# Designing a minibinder for bacterial methylglyoxal synthase

Target, methylglyoxal synthase: MDKKKRIALIAHDRRKRDLLEWVSFNLGTLSKHELYATGTTGALLQEKLGLKVHRLKSGPLGGDQQIGAMIAEGKIDVLIFFWDPLEPQAHDVDVKALIRIATVYNIPVAITRSTADFLISSPLMNDVYEKIQIDYEEELERRIRKVVEGEEEET

Starting binder: SMTEEEKEEKLFKERLTIARILLVVHKRRMKKKKKGKKFTKKDKKEIIIKTLAKVLQFMEETGDVTKKQQKKFIKRYLKLLKEELAKE

Co-folded model of the target and the binder:
Amino acid sequence: MDKKKRIALIAHDRRKRDLLEWVSFNLGTLSKHELYATGTTGALLQEKLGLKVHRLKSGPLGGDQQIGAMIAEGKIDVLIFFWDPLEPQAHDVDVKALIRIATVYNIPVAITRSTADFLISSPLMNDVYEKIQIDYEEELERRIRKVVEGEEEET
Amino acid sequence: SMTEEEKEEKLFKERLTIARILLVVHKRRMKKKKKGKKFTKKDKKEIIIKTLAKVLQFMEETGDVTKKQQKKFIKRYLKLLKEELAKE
Repeated sequence: MDKKKRIALIAHDRRKRDLLEWVSFNLGTLSKHELYATGTTGALLQEKLGLKVHRLKSGPLGGDQQIGAMIAEGKIDVLIFFWDPLEPQAHDVDVKALIRIATVYNIPVAITRSTADFLISSPLMNDVYEKIQIDYEEELERRIRKVVEGEEEET
Repeated sequence: SMTEEEKEEKLFKERLTIARILLVVHKRRMKKKKKGKKFTKKDKKEIIIKTLAKVLQFMEETGDVTKKQQKKFIKRYLKLLKEELAKE
């Protein structure tokens, strides 16, 4: 990933104030990077801080899915996701999906303010960073192809 | 408490969200490769193979889905993704 990072900013409703405060405190560092946010979070950051943010769909309208796809496409380098642990049933599936995608593609993830503080303070935020990815694609594709072609024969 | 069938369905749905996200990614890659031309039957097959291969990676790395469940889920995802691509 390049010296200029592409940073996704997400917060559940009760965590939006915490994210706003964190972004405000770290504005000097964050302004050096490209910022992406879900529509509601992005609107809040633009309104309160005048911050240039690429606004995506709101979470309910598929903003999390947009960020997940961008991570998988190599278009997001860092995920800051202030998750609300007191809302387990409403958001549990979407949170798990996004964190799993970030894990498999091995990008830095912060789900707490403390982790975000450690991450944003790293010298690596301002340097080229070569993340490690293990490539099992060919083996897994061969296994799936056998399933797909087997289903075609049974049809 | 949840039944074993309800637990299995929750596991399936959690990975269905990932499968749909990855389907979008691989559709975009194929659209770029085809320069906007319509997908052939072979193109749709390759989109599905790449999508499900990555979903299988997610299931193996997280380890909370048995090998029997993996095979069952892949067949279910295959049906759903074929139906979704048929609308294209």

All structures and binding effects here are model predictions, so experiments might show something different.

## The binder's helices and the target surfaces they face

Round 1. Would changing the binder's Arg28 to Gln, Ile49 to Tyr and Leu52 to Met give a better binder?

Result: No, a far worse one is predicted, and the starting design remains the template for further substitutions. Arg28 originally forms a salt bridge with target Glu73, while Ile49 and Leu52 meet the target helix around Ile144. The variant cannot be placed reliably on the target, so its contacts offer no explanation.

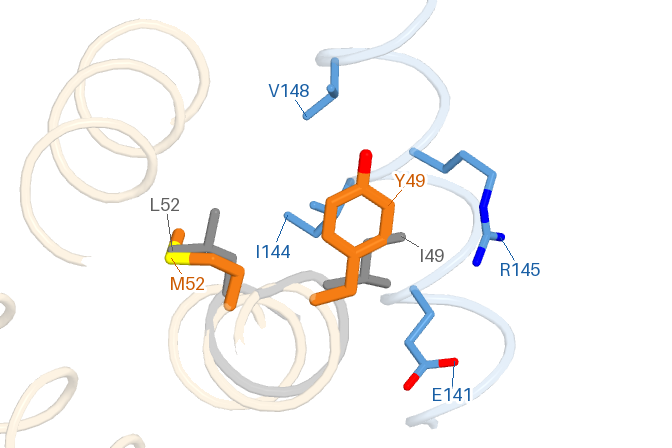
Binder Ile49 to Tyr and Leu52 to Met, with old side chains gray, new ones orange, and target Glu141, Ile144, Arg145 and Val148 blue. Here and below, any dashes link polar atoms that lie close in one sampled model; the description keeps to bonds found in a majority of the models.

Round 2. Does the binder hold the target more tightly with Glu4 to Pro and Thr17 to Val?

Result: Yes, tighter binding is predicted, and both substitutions enter the template. On helix 1, Thr17 rests against target Ala97, whereas Val17 also reaches target Val93. Replacing a hydroxyl with a methyl plausibly suits this nonpolar patch. Position 4 makes no lasting target contact either way, though proline could contribute through the start of the helix.

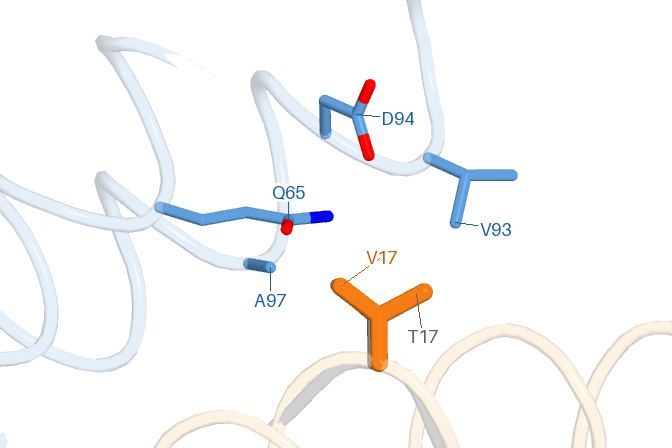
Binder Thr17 to Val beside target Gln65, Val93, Asp94 and Ala97.

Round 3. Is a binder with Leu22 to Ile and Leu56 to Tyr better, worse or the same as the template?

Result: Worse in the prediction, so the template stays. Position 22 only grazes target Ala72 and Tyr105 with either residue. On helix 2, Leu56 lies against target Leu140 and Ile144, and tyrosine adds contact with Arg143. Its larger, more polar ring may fit poorly, but neither substitution is tested alone.

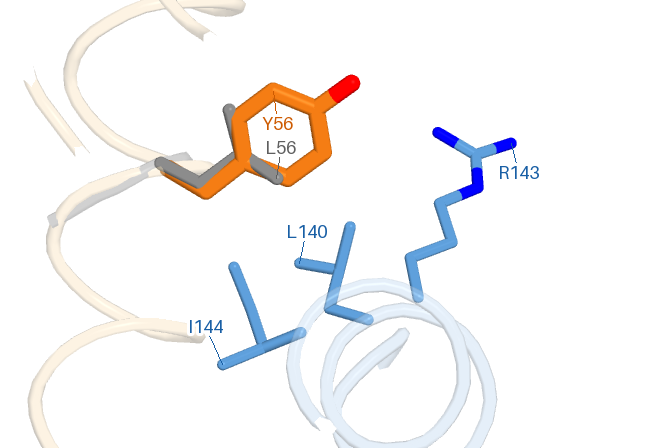
Binder Leu56 to Tyr beside target Leu140, Arg143 and Ile144.

Round 4. Does changing the binder's Phe73 to Gln weaken binding?

Result: Yes, predicted binding falls sharply, and the substitution is dropped. Phe73, on helix 3, has no persistent target contact, yet the glutamine variant has no dependable binding pose. The ring may support the binder's own fold in a way a polar amide cannot.

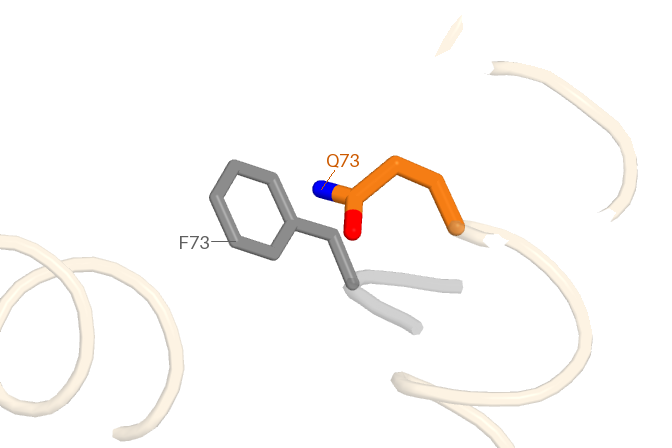
Binder Phe73 to Gln, with no target residue near enough to draw.

## Along binder helices 2 and 3

Round 5. Would Lys82 to Arg make a better binder than the template?

Result: No, an equivalent one is predicted, and the template keeps lysine. Lys82 does not consistently reach the target, while arginine hydrogen-bonds to the backbone of target Val148. Such a peripheral bond may gain little over bonding to water.

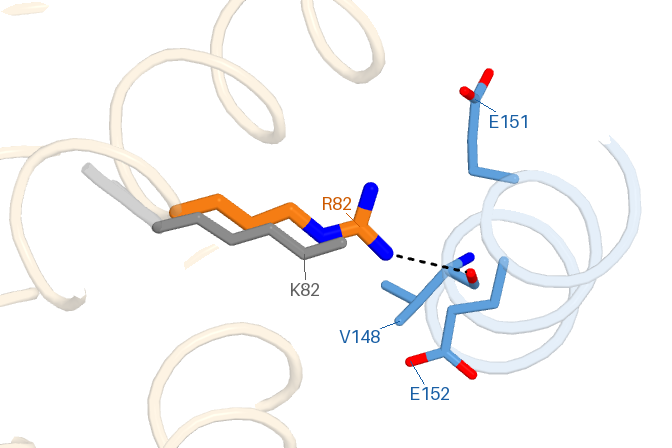
Binder Lys82 to Arg beside target Val148, Glu151 and Glu152.

Round 6. Does a binder with Leu56 to Met and Phe58 to Ile bind more tightly?

Result: No, modelled binding is weaker, and the pair is set aside. Met56 keeps leucine's contacts with target Leu140 and Ile144 and adds Arg143. Phe58 covers target Arg100, Ile101 and Val104, while Ile58 here meets only Val104. These contacts cannot tell us whether one substitution or the combination is responsible.

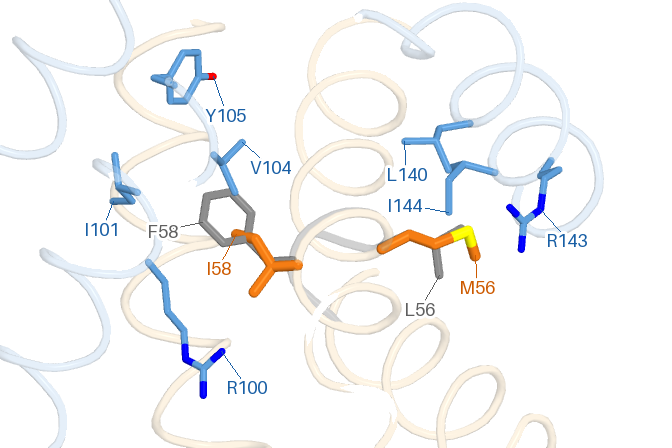
Binder Leu56 to Met and Phe58 to Ile near target Arg100, Val104, Leu140 and Ile144.

Round 7. With Ile49 to Lys and Ala53 to Val, is the binder better, worse or the same?

Result: Far worse by prediction, leaving the template unchanged. Ile49 sits against target Glu141, Ile144 and Arg145, whereas lysine meets Ile144 and Val148. Val53 adds target Ile144 to alanine's contacts with Leu140 and Glu141, and binder Lys50 loses its salt bridge to target Glu141. A partly buried charge or crowding between the helices could explain the loss.

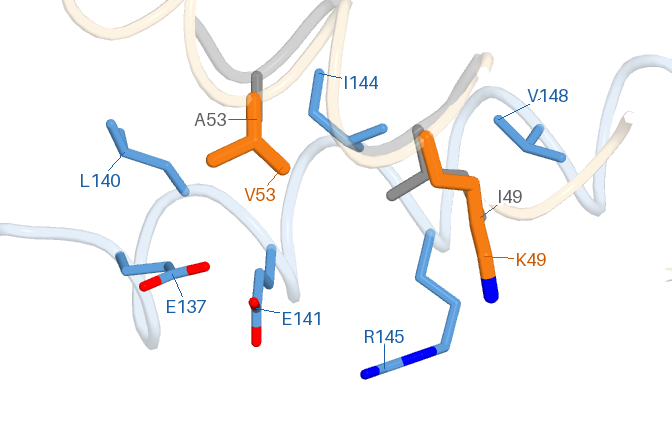
Binder Ile49 to Lys and Ala53 to Val beside target Leu140, Glu141, Ile144 and Arg145.

## Around target Ala69, Arg100 and Val104

Round 8. Do Val25 to Leu and Glu60 to Ala weaken the binder's hold?

Result: Yes, the predicted loss is large, and neither is kept. Val25 nestles against target Ala69 and Glu73, and binder Glu60 pairs with target Arg143. Alanine cannot make that salt bridge, and leucine may be too long for its site, but the variant's placement is too uncertain to check either explanation.

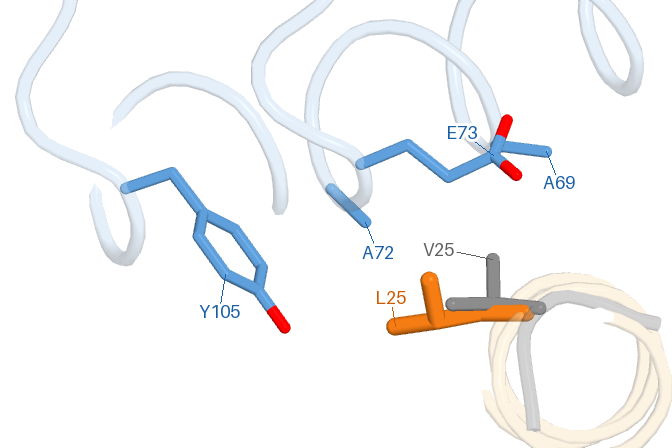
Binder Val25 to Leu beside target Ala69, Ala72, Glu73 and Tyr105.

Round 9. Would Glu61 to Arg and Ile74 to Ala give a better binder?

Result: No, a much worse one is expected, so the template stands. Binder position 61 only brushes the target, at Val104 before and also at Ile134 afterward. Binder Ile74 touches target Ile144, which alanine no longer reaches. Lost nonpolar packing is a plausible cause, although the charge reversal may also matter.

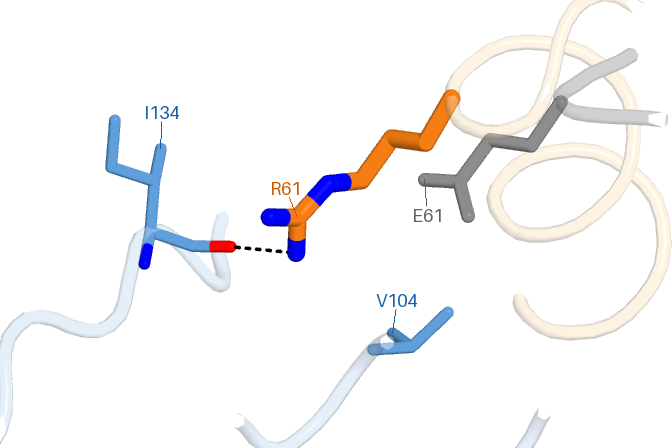
Binder Glu61 to Arg beside target Val104 and Ile134.

Round 10. Does the binder bind more tightly with Arg15 to Tyr and Lys82 to Arg?

Result: Yes, computed binding is tighter, and both join the template. Arg15 puts a positive charge near target Arg100, whereas tyrosine lies against that residue and hydrogen-bonds to it. Arg82 only skims target Val148, Glu151 and Glu152. Since it makes little difference alone in round 5, Tyr15 probably supplies the gain by replacing repulsion with attraction.

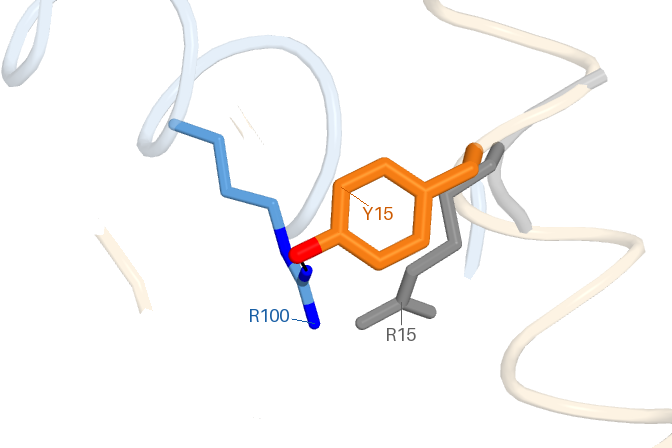
Binder Arg15 to Tyr beside target Arg100.

Round 11. Is a binder with Glu14 to Arg and Arg28 to Tyr better, worse or the same?

Result: Much worse in the model, and both are discarded. Glu14 forms salt bridges with target Lys96 and Arg100, while Arg14 has no stable target contact. Tyr28 gives up arginine's bridge to target Glu73 for packing against Gln66 and Ala69. Binder Arg29 picks up target Glu73, apparently without making up for the lost pairings.

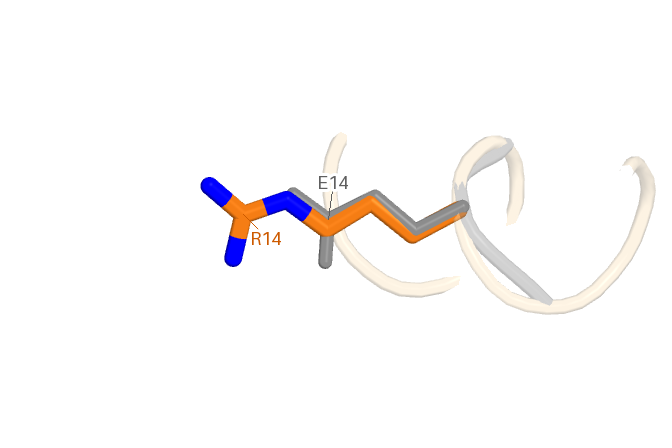
Binder Glu14 to Arg, with the old binder laid onto the new pose and no target residue near enough to draw.

Round 12. Do the binder substitutions Glu14 to Arg, Lys45 to Arg and Lys67 to Met weaken binding?

Result: Yes, predicted binding is far weaker, so the template is retained. Arg14 now faces like charges at target Lys96 and Arg100. Arg45 keeps lysine's salt bridge to target Glu152 but loses Glu149, while Met67 removes a positive charge near target Arg143. The reversal at position 14, shared with round 11, is the likeliest cause, though it is not isolated.

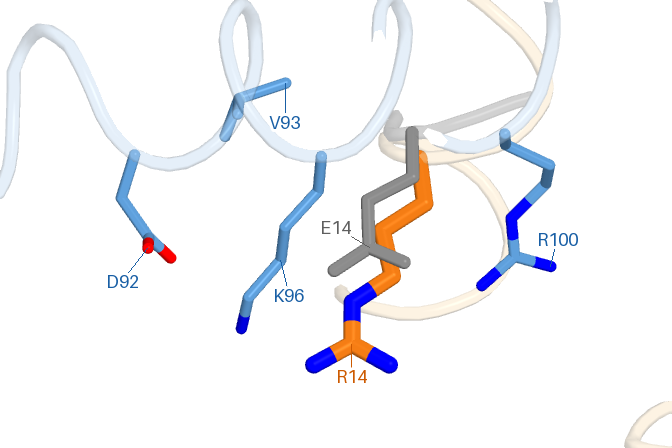
Binder Glu14 to Arg beside target Asp92, Val93, Lys96 and Arg100.

Round 13. Would Phe58 to Ile alone give a better binder?

Result: Yes, a better one is predicted, and it becomes the template. Isoleucine keeps the ring's contacts with target Arg100 and Val104 but gives up Ile101 and Tyr105. Binder Glu14 gains packing against target Arg100, and binder Lys50 a salt bridge to target Glu137, so the smaller residue may let the helices settle differently. The loss in round 6 may therefore reflect Met56 or the earlier template.

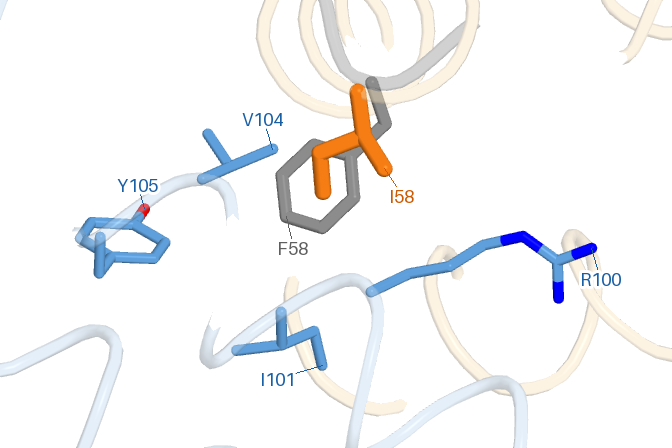
Binder Phe58 to Ile beside target Arg100, Ile101, Val104 and Tyr105.

## The packing faces of binder helices 1 and 2

Round 14. Does a binder with Ala53 to Asp and Asp64 to Leu bind more tightly?

Result: No, modelled binding is much weaker, and neither is adopted. Ala53 fits against target Leu140 and Glu141, and Asp64, in a binder loop, pairs with target Arg100. No trustworthy pose emerges for the variant, but an acid beside target Glu141 and the missing salt bridge could both hurt.

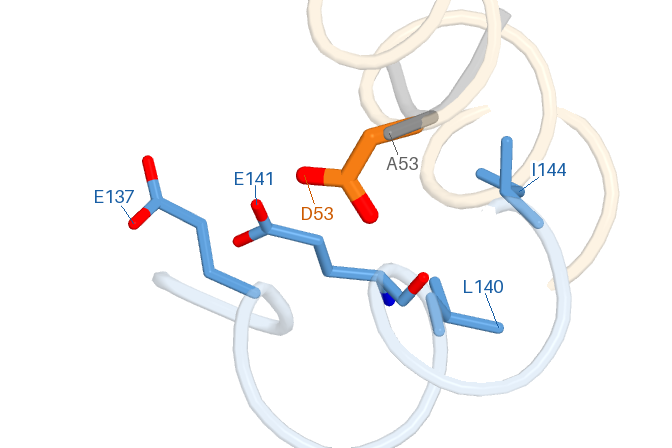
Binder Ala53 to Asp beside target Glu137, Leu140, Glu141 and Ile144.

Round 15. Do Lys50 to Glu and Leu52 to Phe leave the binder better, worse or the same?

Result: About the same by prediction, so the template stays. Glu50 loses lysine's salt bridges to target Glu137 and Glu141 and just grazes Tyr136. Phe52 meets target Ile144, as leucine does. The bridges may be dispensable, or offset by new hydrogen bonds from binder Gln57 to the backbone of target Ile134 and from binder Gln70 to target Arg143.

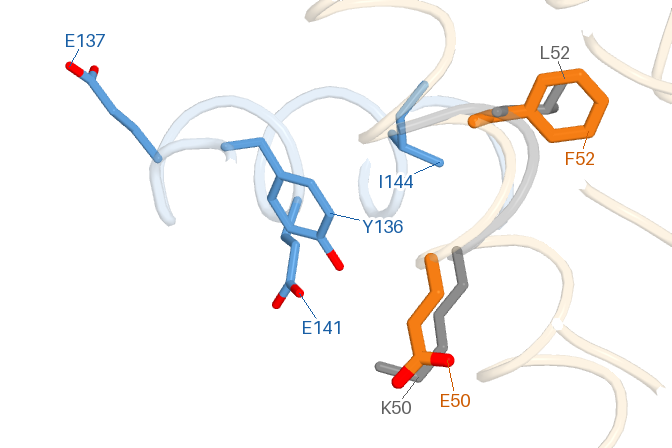
Binder Lys50 to Glu and Leu52 to Phe beside target Tyr136, Glu137, Glu141 and Ile144.

Round 16. Do Ile18 to Val, Ile21 to Thr and Thr51 to Val in the binder weaken binding?

Result: No, they strengthen predicted binding, and all enter the template. Val18 retains contact with target Ala97, Arg100 and Ile101, and Thr21 with target Gln65, Gly68, Ala69 and Ile101. Position 51 stays off the interface, while binder Lys54 and Gln57 gain contact with target Val104. Smaller side chains may allow a closer fit, but no single substitution can take the credit.

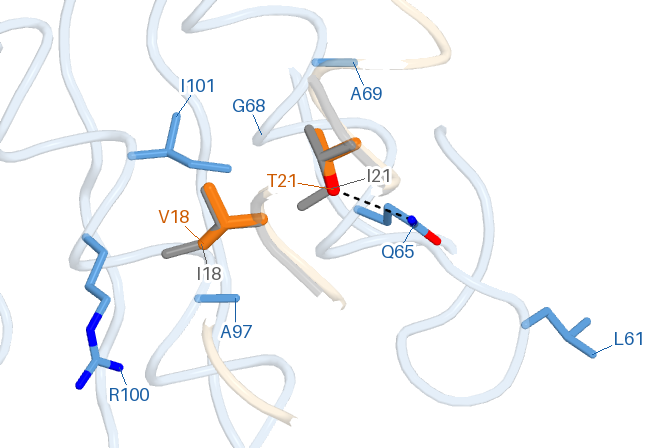
Binder Ile18 to Val and Ile21 to Thr near target Gln65, Ala69, Ala97 and Ile101.

Round 17. Would Leu22 to Tyr and Leu56 to Gln give a better binder?

Result: No, a far worse one is predicted, and the template is kept. Tyr22 turns glancing contacts with target Ala72 and Tyr105 into packing and hydrogen-bonds to Tyr105. Gln56 keeps target Leu140 but loses Ile144. A polar amide may suit that hydrophobic patch poorly, or tyrosine may displace helix 1, where binder Arg29 loses its hydrogen bond to target Ala72.

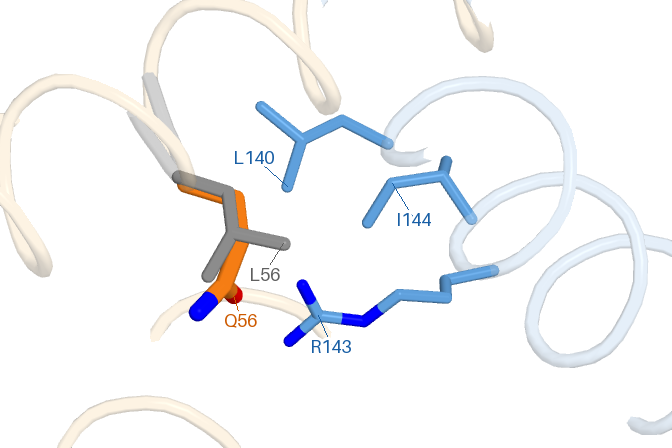
Binder Leu56 to Gln beside target Leu140, Arg143 and Ile144.

## The whole interface

The best design is the template from round 16, predicted to bind far better than the start. It carries Glu4 to Pro, Arg15 to Tyr, Thr17 to Val, Ile18 to Val, Ile21 to Thr, Thr51 to Val, Phe58 to Ile and Lys82 to Arg.

Final binder: SMTPEEKEEKLFKEYLVVARTLLVVHKRRMKKKKKGKKFTKKDKKEIIIKVLAKVLQIMEETGDVTKKQQKKFIKRYLKLLREELAKE

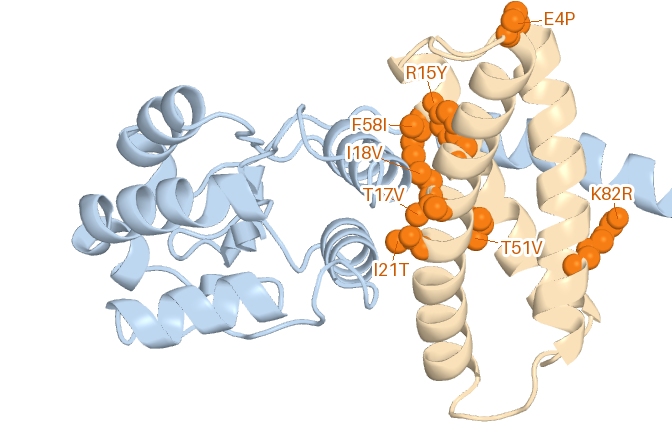
The final complex, with the target pale blue, the binder pale orange and side chains that differ from the start as orange spheres.

The predictions favor compact, branched side chains at binder positions 17, 18, 21, 25 and 58, against the target surface around Ala69, Ala97 and Val104. Near target Arg100 they favor tyrosine at binder position 15 and acids at 14 and 64. Along the target's Leu140 and Ile144, they favor keeping binder Ile49, Ala53 and Leu56. Binder Arg28 and Glu60 supply flanking salt bridges to target Glu73 and Arg143.

They argue against positive charge at binder positions 14 and 15, larger residues at 53, and replacing Ile49, Leu56, Phe73 or Ile74. Most of these preferences are inferred from grouped substitutions, and added contacts alone do not guarantee better predicted binding.